# Shaping a nanobody against a glutaredoxin domain

The target is a glutaredoxin domain-containing protein from Actinomycetes.

Target sequence: MKNPTPRPSSGMSGLDEWFTLSVTDVAISQNSPITVYSTTWCGYCIRLKKQLSAAGIAYEEVDIEFDQHAADFVGRVNNGNHVVPTVKFPNGATATNPSLAQVKQILAN

Starting nanobody: QLQLVESGGGLVQAGGSMRLSCAASRNVDFSVMGWHRQAPGKQRELVAKILGGIPDYADSVKGRFTISRDNTKNTVYLQMNSLKVEDTAVYYCVAFSETGDIFYWGQGTQVTVSS

Folding the sequences together gives this model.
Amino acid sequence: MKNPTPRPSSGMSGLDEWFTLSVTDVAISQNSPITVYSTTWCGYCIRLKKQLSAAGIAYEEVDIEFDQHAADFVGRVNNGNHVVPTVKFPNGATATNPSLAQVKQILAN
Amino acid sequence: QLQLVESGGGLVQAGGSMRLSCAASRNVDFSVMGWHRQAPGKQRELVAKILGGIPDYADSVKGRFTISRDNTKNTVYLQMNSLKVEDTAVYYCVAFSETGDIFYWGQGTQVTVSS
């Protein structure tokens, strides 16, 4: 049974983050965290977040359960399904249910 | 694609009761079903969910709302008693399937509580 773990949600609307990224894309591409779209009920999400933290990889988490705009994005990149985890990278790439190795590979180019 | 379809919303006087229903358009084994709501000008919030037969409620609705689930029909219900004007919101059915790790929302049903 998957137990939800309290997690910091962004606490900010996704619009503010999109606004910021649009203005500073060049400046933050080297230092931008990846975005992990998740739900608290998702076992693969829990494992991926633990792996990212243990590897020292910075990430922002967006809980799509409470963010319709984020859920719409996840749907667009997954053929209409709100599949979690979905990871968005600073270069604009996305990966659906990636392994840690796949995340590292995408970050390394 | 699978849809969650809410029914039972409408207008009710404060102190009254209303029952919401939500059914999936086809059989899927959901690990969680539940209800969110979004009042005008406010963020979406959890109202109630049921996981493994165990309900969990937002503090604002405990003792007034009861969630239940009929697994044979993939249907979840929300019985809302002692309704307050503050309960006015669009109520969304939600569900999660561990098969594929897919989260589903319904399109919502309006509940309006008049004084």

The target site consists mostly of loops, including Thr39 to Cys42, Ile64 to Phe66, Asn81 to Val84 and Asn97, with Gly43, Tyr44 and Ala71 in helices. Every mutation is in the 115-residue nanobody, and both chains are numbered sequentially. The structures and binding effects described here are all predictions; none is measured.

## Aspartate in place of Gly100

Gly100, in the binder's CDR3, only grazes target Val83. Does the nanobody bind better with aspartate here?

No, it is predicted to bind far worse, and no reliable pose emerges. A charge may be costly this near the interface. The starting design remains the current lead.

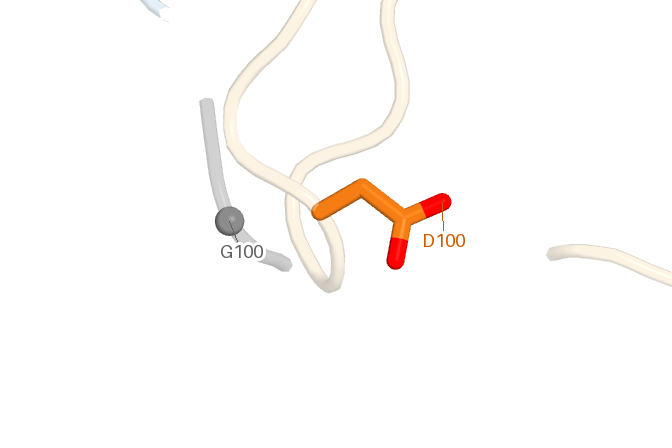
Aspartate (orange) in place of Gly100 (gray), laid onto the earlier pose, with no target residue (blue elsewhere) near enough to draw. Throughout, dashed lines are the polar contacts of just the one model drawn; the discussion ignores those that don't recur across predictions.

## Methionine in place of Asp101

Asp101 in CDR3 rests against target Tyr44 and Val84, sharing a backbone hydrogen bond with the latter. Does methionine make the binder less sticky?

No, it is predicted to be far stickier, and becomes the current lead. Methionine keeps the bond and contacts target Tyr44, Val83 and Asn97. Binder Glu98 gains a hydrogen bond to target Gly43, while binder Phe103 loses one to target His82. Shedding the charge may matter more than the new packing.

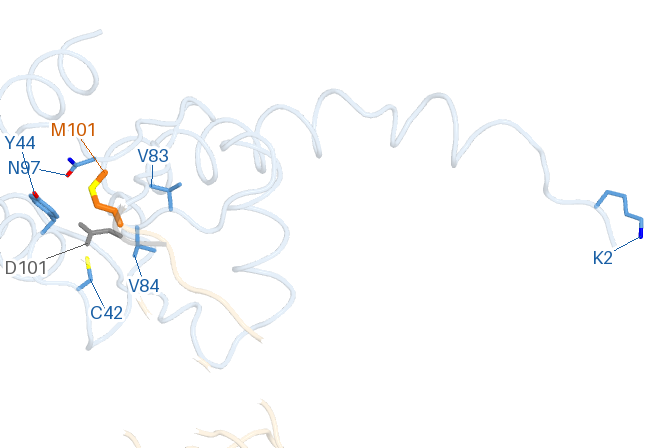
Methionine in place of Asp101, with target Tyr44, Val83, Val84 and Asn97.

## Tyrosine in place of Lys49

Lys49 in CDR2 lies against target Trp41. Is tyrosine beneficial, detrimental or neutral?

Neutral, by prediction, so lysine stays. Tyrosine also meets Trp41, suggesting that a ring can stand in for lysine's long carbon chain.

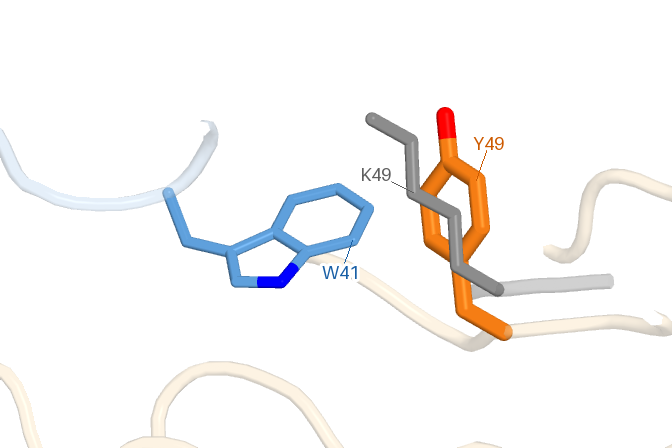
Tyrosine in place of Lys49, with target Trp41.

## Asparagine in place of Phe96

Phe96 in CDR3 touches target Trp41, Cys42 and Val84. Does asparagine improve binding?

No, predicted binding is far worse, and the candidate cannot be placed with confidence. A small polar amide probably cannot replace the ring on this hydrophobic patch.

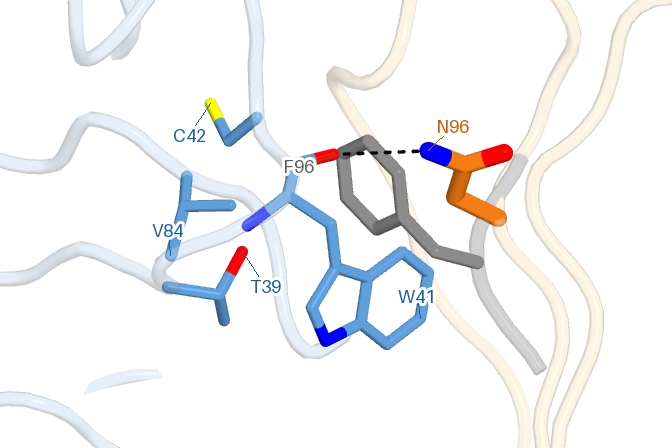
Asparagine in place of Phe96, with target Thr39, Trp41, Cys42 and Val84.

## Leucine in place of Gly100

Binder Gly100 has only a faint contact with target Val83. Does leucine loosen the grip?

No, the computed grip tightens, and this candidate becomes the current lead. Leucine hardly reaches Val83 either, so the contacts do not explain the gain.

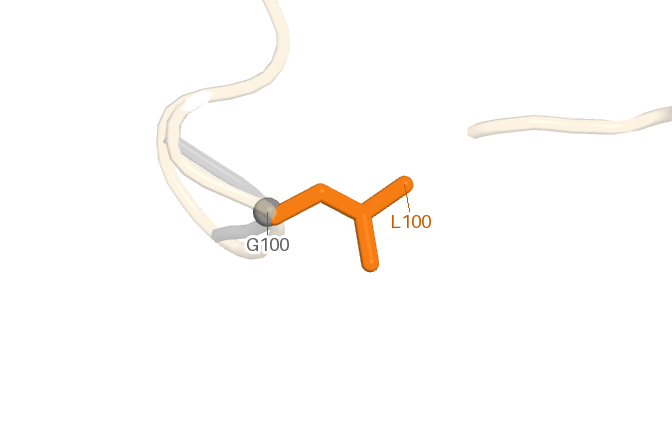
Leucine in place of Gly100, with no target residue near enough to draw.

## Serine in place of Val94

Val94 in CDR3 sits against target Trp41. Does serine help, hurt or do neither?

Neither, in the prediction, so valine stays. Serine still touches Trp41, which binder His36 now also reaches. Binder Phe103 regains a hydrogen bond to target His82, while binder Trp105 loses contact with target Ile64 and His82. These changes may offset each other.

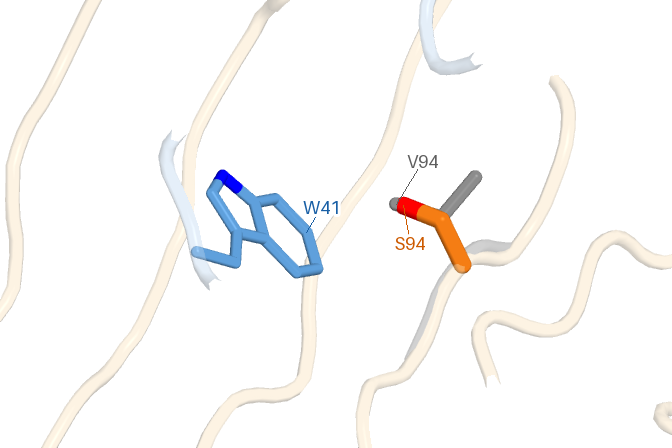
Serine in place of Val94, with target Trp41.

## Isoleucine in place of Leu100

Binder Leu100 just brushes target Val83. Does its isomer bind better?

No, isoleucine is predicted to bind worse, and it makes no lasting target contact. Branching closer to the backbone may suit the loop's shape less well.

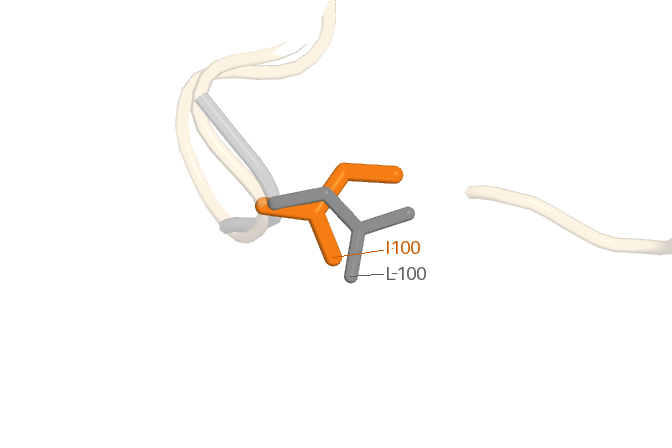
Isoleucine in place of Leu100, with no target residue near enough to draw.

## Aspartate in place of Lys49

Binder Lys49 leans on target Trp41. Is the nanobody less sticky with aspartate?

Yes, far less, by prediction. Aspartate scarcely reaches Trp41, and hydrogen bonds disappear from binder His36 to target Glu65 and from binder Glu98 to target Gly43. A short acid probably lacks the nonpolar surface that lysine and tyrosine both offer.

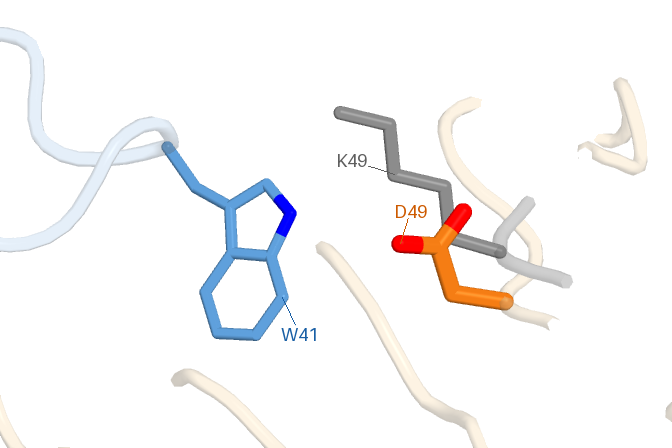
Aspartate in place of Lys49, with target Trp41.

## Tyrosine in place of Phe103

Phe103 in CDR3 contacts target Thr39, Trp41 and Glu65, and bonds backbone to backbone with target His82. Is tyrosine a gain, a loss or a draw?

A predicted loss. Tyrosine keeps those contacts and adds target Ile64, but binder Trp105 stops packing against Ile64 and Glu65. The extra hydroxyl may crowd that tryptophan.

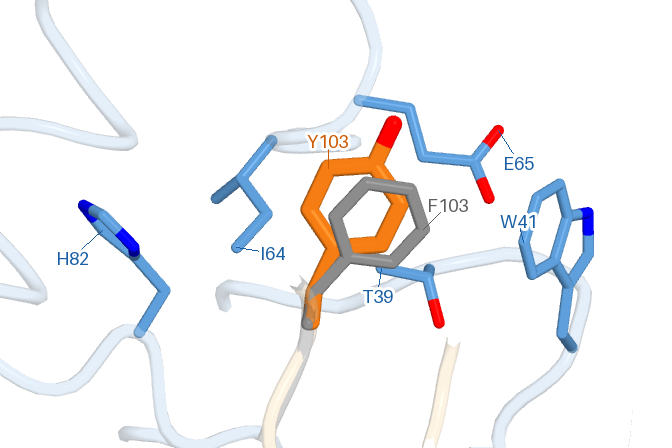
Tyrosine in place of Phe103, with target Thr39, Trp41, Ile64, Glu65 and His82.

## Tyrosine in place of Ile102

Ile102 in CDR3 rests on target Asn81. Does tyrosine strengthen binding?

No, modelled binding is far weaker. Yet tyrosine keeps that contact, adds a hydrogen bond to Asn81 and reaches target Val83. The contacts leave the loss unexplained, and show that touching more need not help.

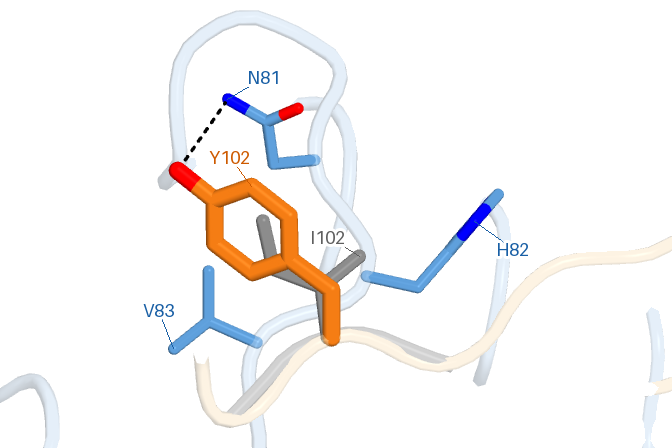
Tyrosine in place of Ile102, with target Asn81, His82 and Val83.

## Tyrosine in place of Phe96

Binder Phe96 lies across target Trp41, Cys42 and Val84. Does tyrosine weaken the hold?

No, the predicted hold is about equal, and phenylalanine stays. Tyrosine meets the same residues. Set beside asparagine, this suggests that the large ring is what matters.

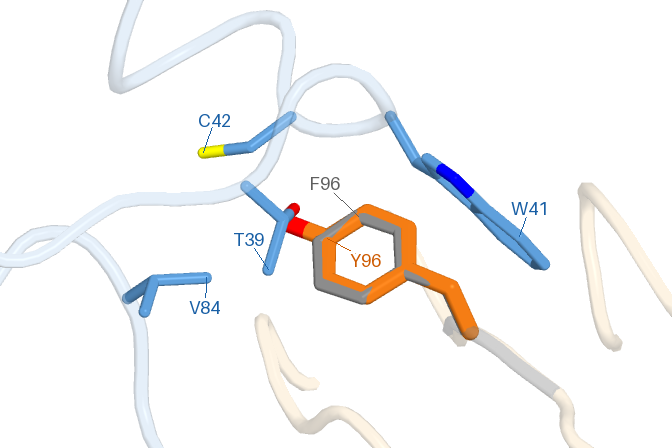
Tyrosine in place of Phe96, with target Thr39, Trp41, Cys42 and Val84.

## Glycine in place of Val32

Val32 in CDR1 contacts target Trp41. Would you call glycine beneficial, detrimental or neutral?

Strongly beneficial, by prediction, making this candidate the current lead. Glycine only skims Trp41, but binder Leu51 now settles against it. Removing the side chain may let the target's ring fit more comfortably among the surrounding binder residues.

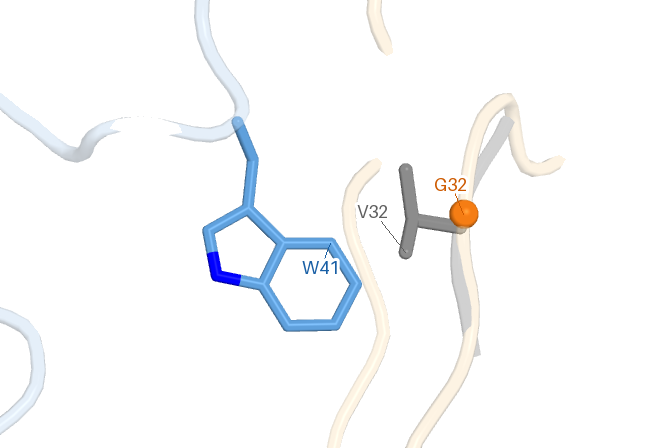
Glycine in place of Val32, with target Trp41.

## Aspartate in place of Val94

Binder Val94 still touches target Trp41. Is binding better with aspartate?

No, it is expected to be worse. The Trp41 contact survives, but the new acid lies near target Glu65, and binder Trp105 loses its hydrogen bond to that residue's backbone. Since polar serine is tolerated, repulsion between like charges is the likely cause.

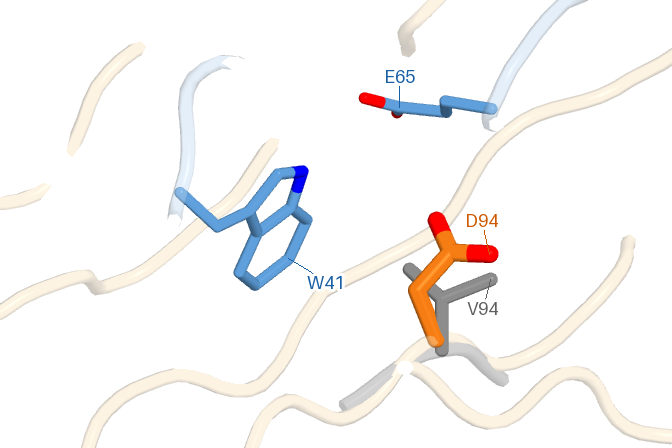
Aspartate in place of Val94, with target Trp41 and Glu65.

## Leucine in place of Phe103

Binder Phe103 sits among target Thr39, Trp41 and Glu65, its backbone bonded to target His82. Does leucine reduce stickiness?

Yes, the candidate is predicted to be less sticky. Leucine keeps the bond but trades Thr39 for target Ile64, and binder Trp105 loses its hydrogen bond to Glu65. New contacts from binder Lys49 to target Thr40 and binder Phe96 to Thr39 apparently cannot compensate. Phenylalanine seems to fit this space better than leucine or tyrosine.

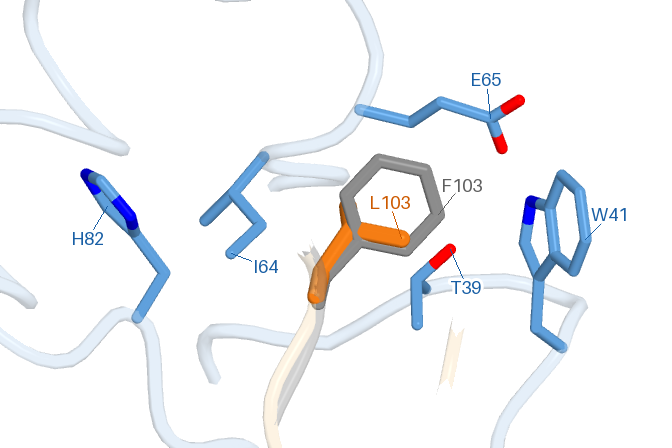
Leucine in place of Phe103, with target Thr39, Trp41, Ile64, Glu65 and His82.

## Aspartate in place of Met101

Binder Met101 touches target Tyr44, Val83 and Asn97, with a backbone bond to target Val84. Is restoring aspartate helpful, harmful or immaterial?

Very harmful, in the prediction. The pose shifts, aspartate finds no stable contact, and binder Glu98 stops packing against Tyr44. Negative charge again appears unwelcome here.

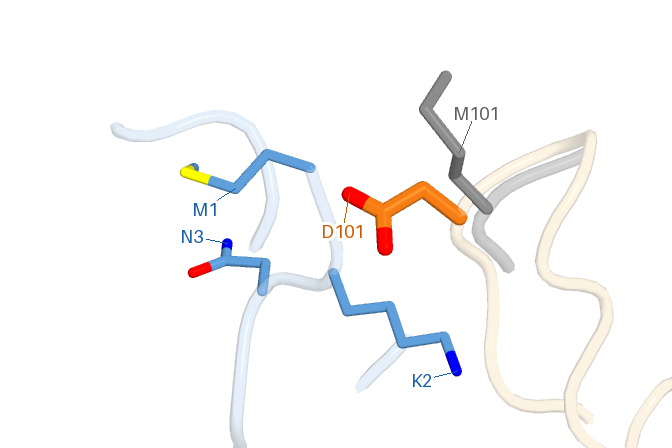
Aspartate in place of Met101, with the old binder laid onto the new pose and target Met1, Lys2 and Asn3 drawn.

## Asparagine in place of Met101

In the current lead, Met101 still spans target Tyr44, Val83 and Asn97. Does asparagine bind better?

No, predicted binding is about the same, so methionine stays. Asparagine retains only the backbone bond to target Val84. Because it resembles aspartate in size but is uncharged, methionine's advantage over aspartate probably owes more to neutrality than to packing.

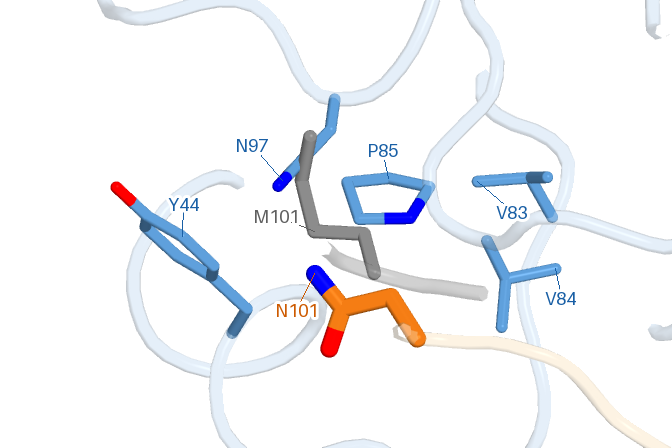
Asparagine in place of Met101, with target Tyr44, Val83, Val84, Pro85 and Asn97.

## Leucine in place of Gly32

Binder Gly32 makes only glancing contact with target Trp41. Does the nanobody cling less well with leucine?

Yes, far less well, as computed. Leucine presses on Trp41, but binder Val94 loses that contact, and binder Trp105 loses its hydrogen bond to target Glu65. As with valine, bulk here probably keeps Trp41 from seating well.

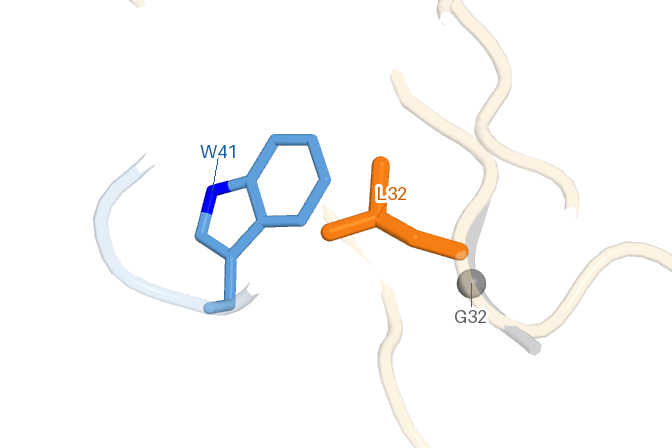
Leucine in place of Gly32, with target Trp41.

## What this target wants from a binder

The best candidate carries glycine in place of Val32, leucine in place of Gly100 and methionine in place of Asp101. It is predicted to bind far better than the start, with a confidently modelled interface.

Final sequence: QLQLVESGGGLVQAGGSMRLSCAASRNVDFSGMGWHRQAPGKQRELVAKILGGIPDYADSVKGRFTISRDNTKNTVYLQMNSLKVEDTAVYYCVAFSETLMIFYWGQGTQVTVSS

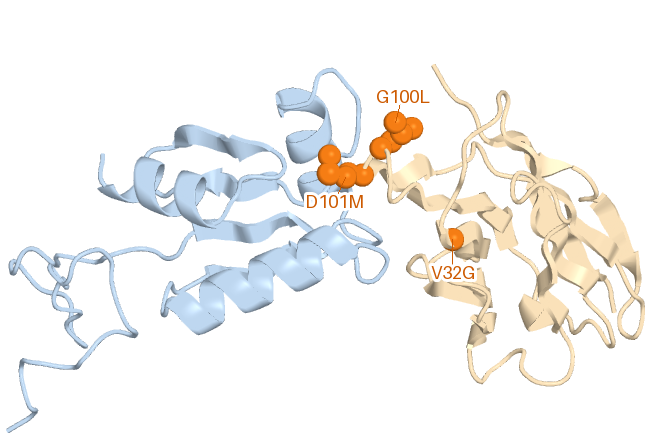
The final complex, with the target pale blue, the binder pale orange and the side chains that differ from the start as orange spheres.

The predictions favor a binder that surrounds target Trp41 without crowding it, here using Lys49, Leu51, Val94, Phe96 and Phe103. They prefer glycine at binder position 32, a long or aromatic side chain at 49, a small uncharged one at 94, an aromatic ring at 96 and phenylalanine at 103.

CDR3 also supplies backbone hydrogen bonds, from positions 101 and 103 to target Val84 and His82, while its Glu98 bonds to the backbone of target Gly43 and Tyr44. Along this loop, the predictions favor leucine at 100, uncharged methionine or asparagine at 101, and isoleucine over tyrosine at 102. Framework His36 and Trp105, neither varied here, hold the region around target Glu65.

On the binder, the predictions argue against aspartate at 49, 94, 100 or 101, bulk at 32, and giving up the ring at 96 or 103.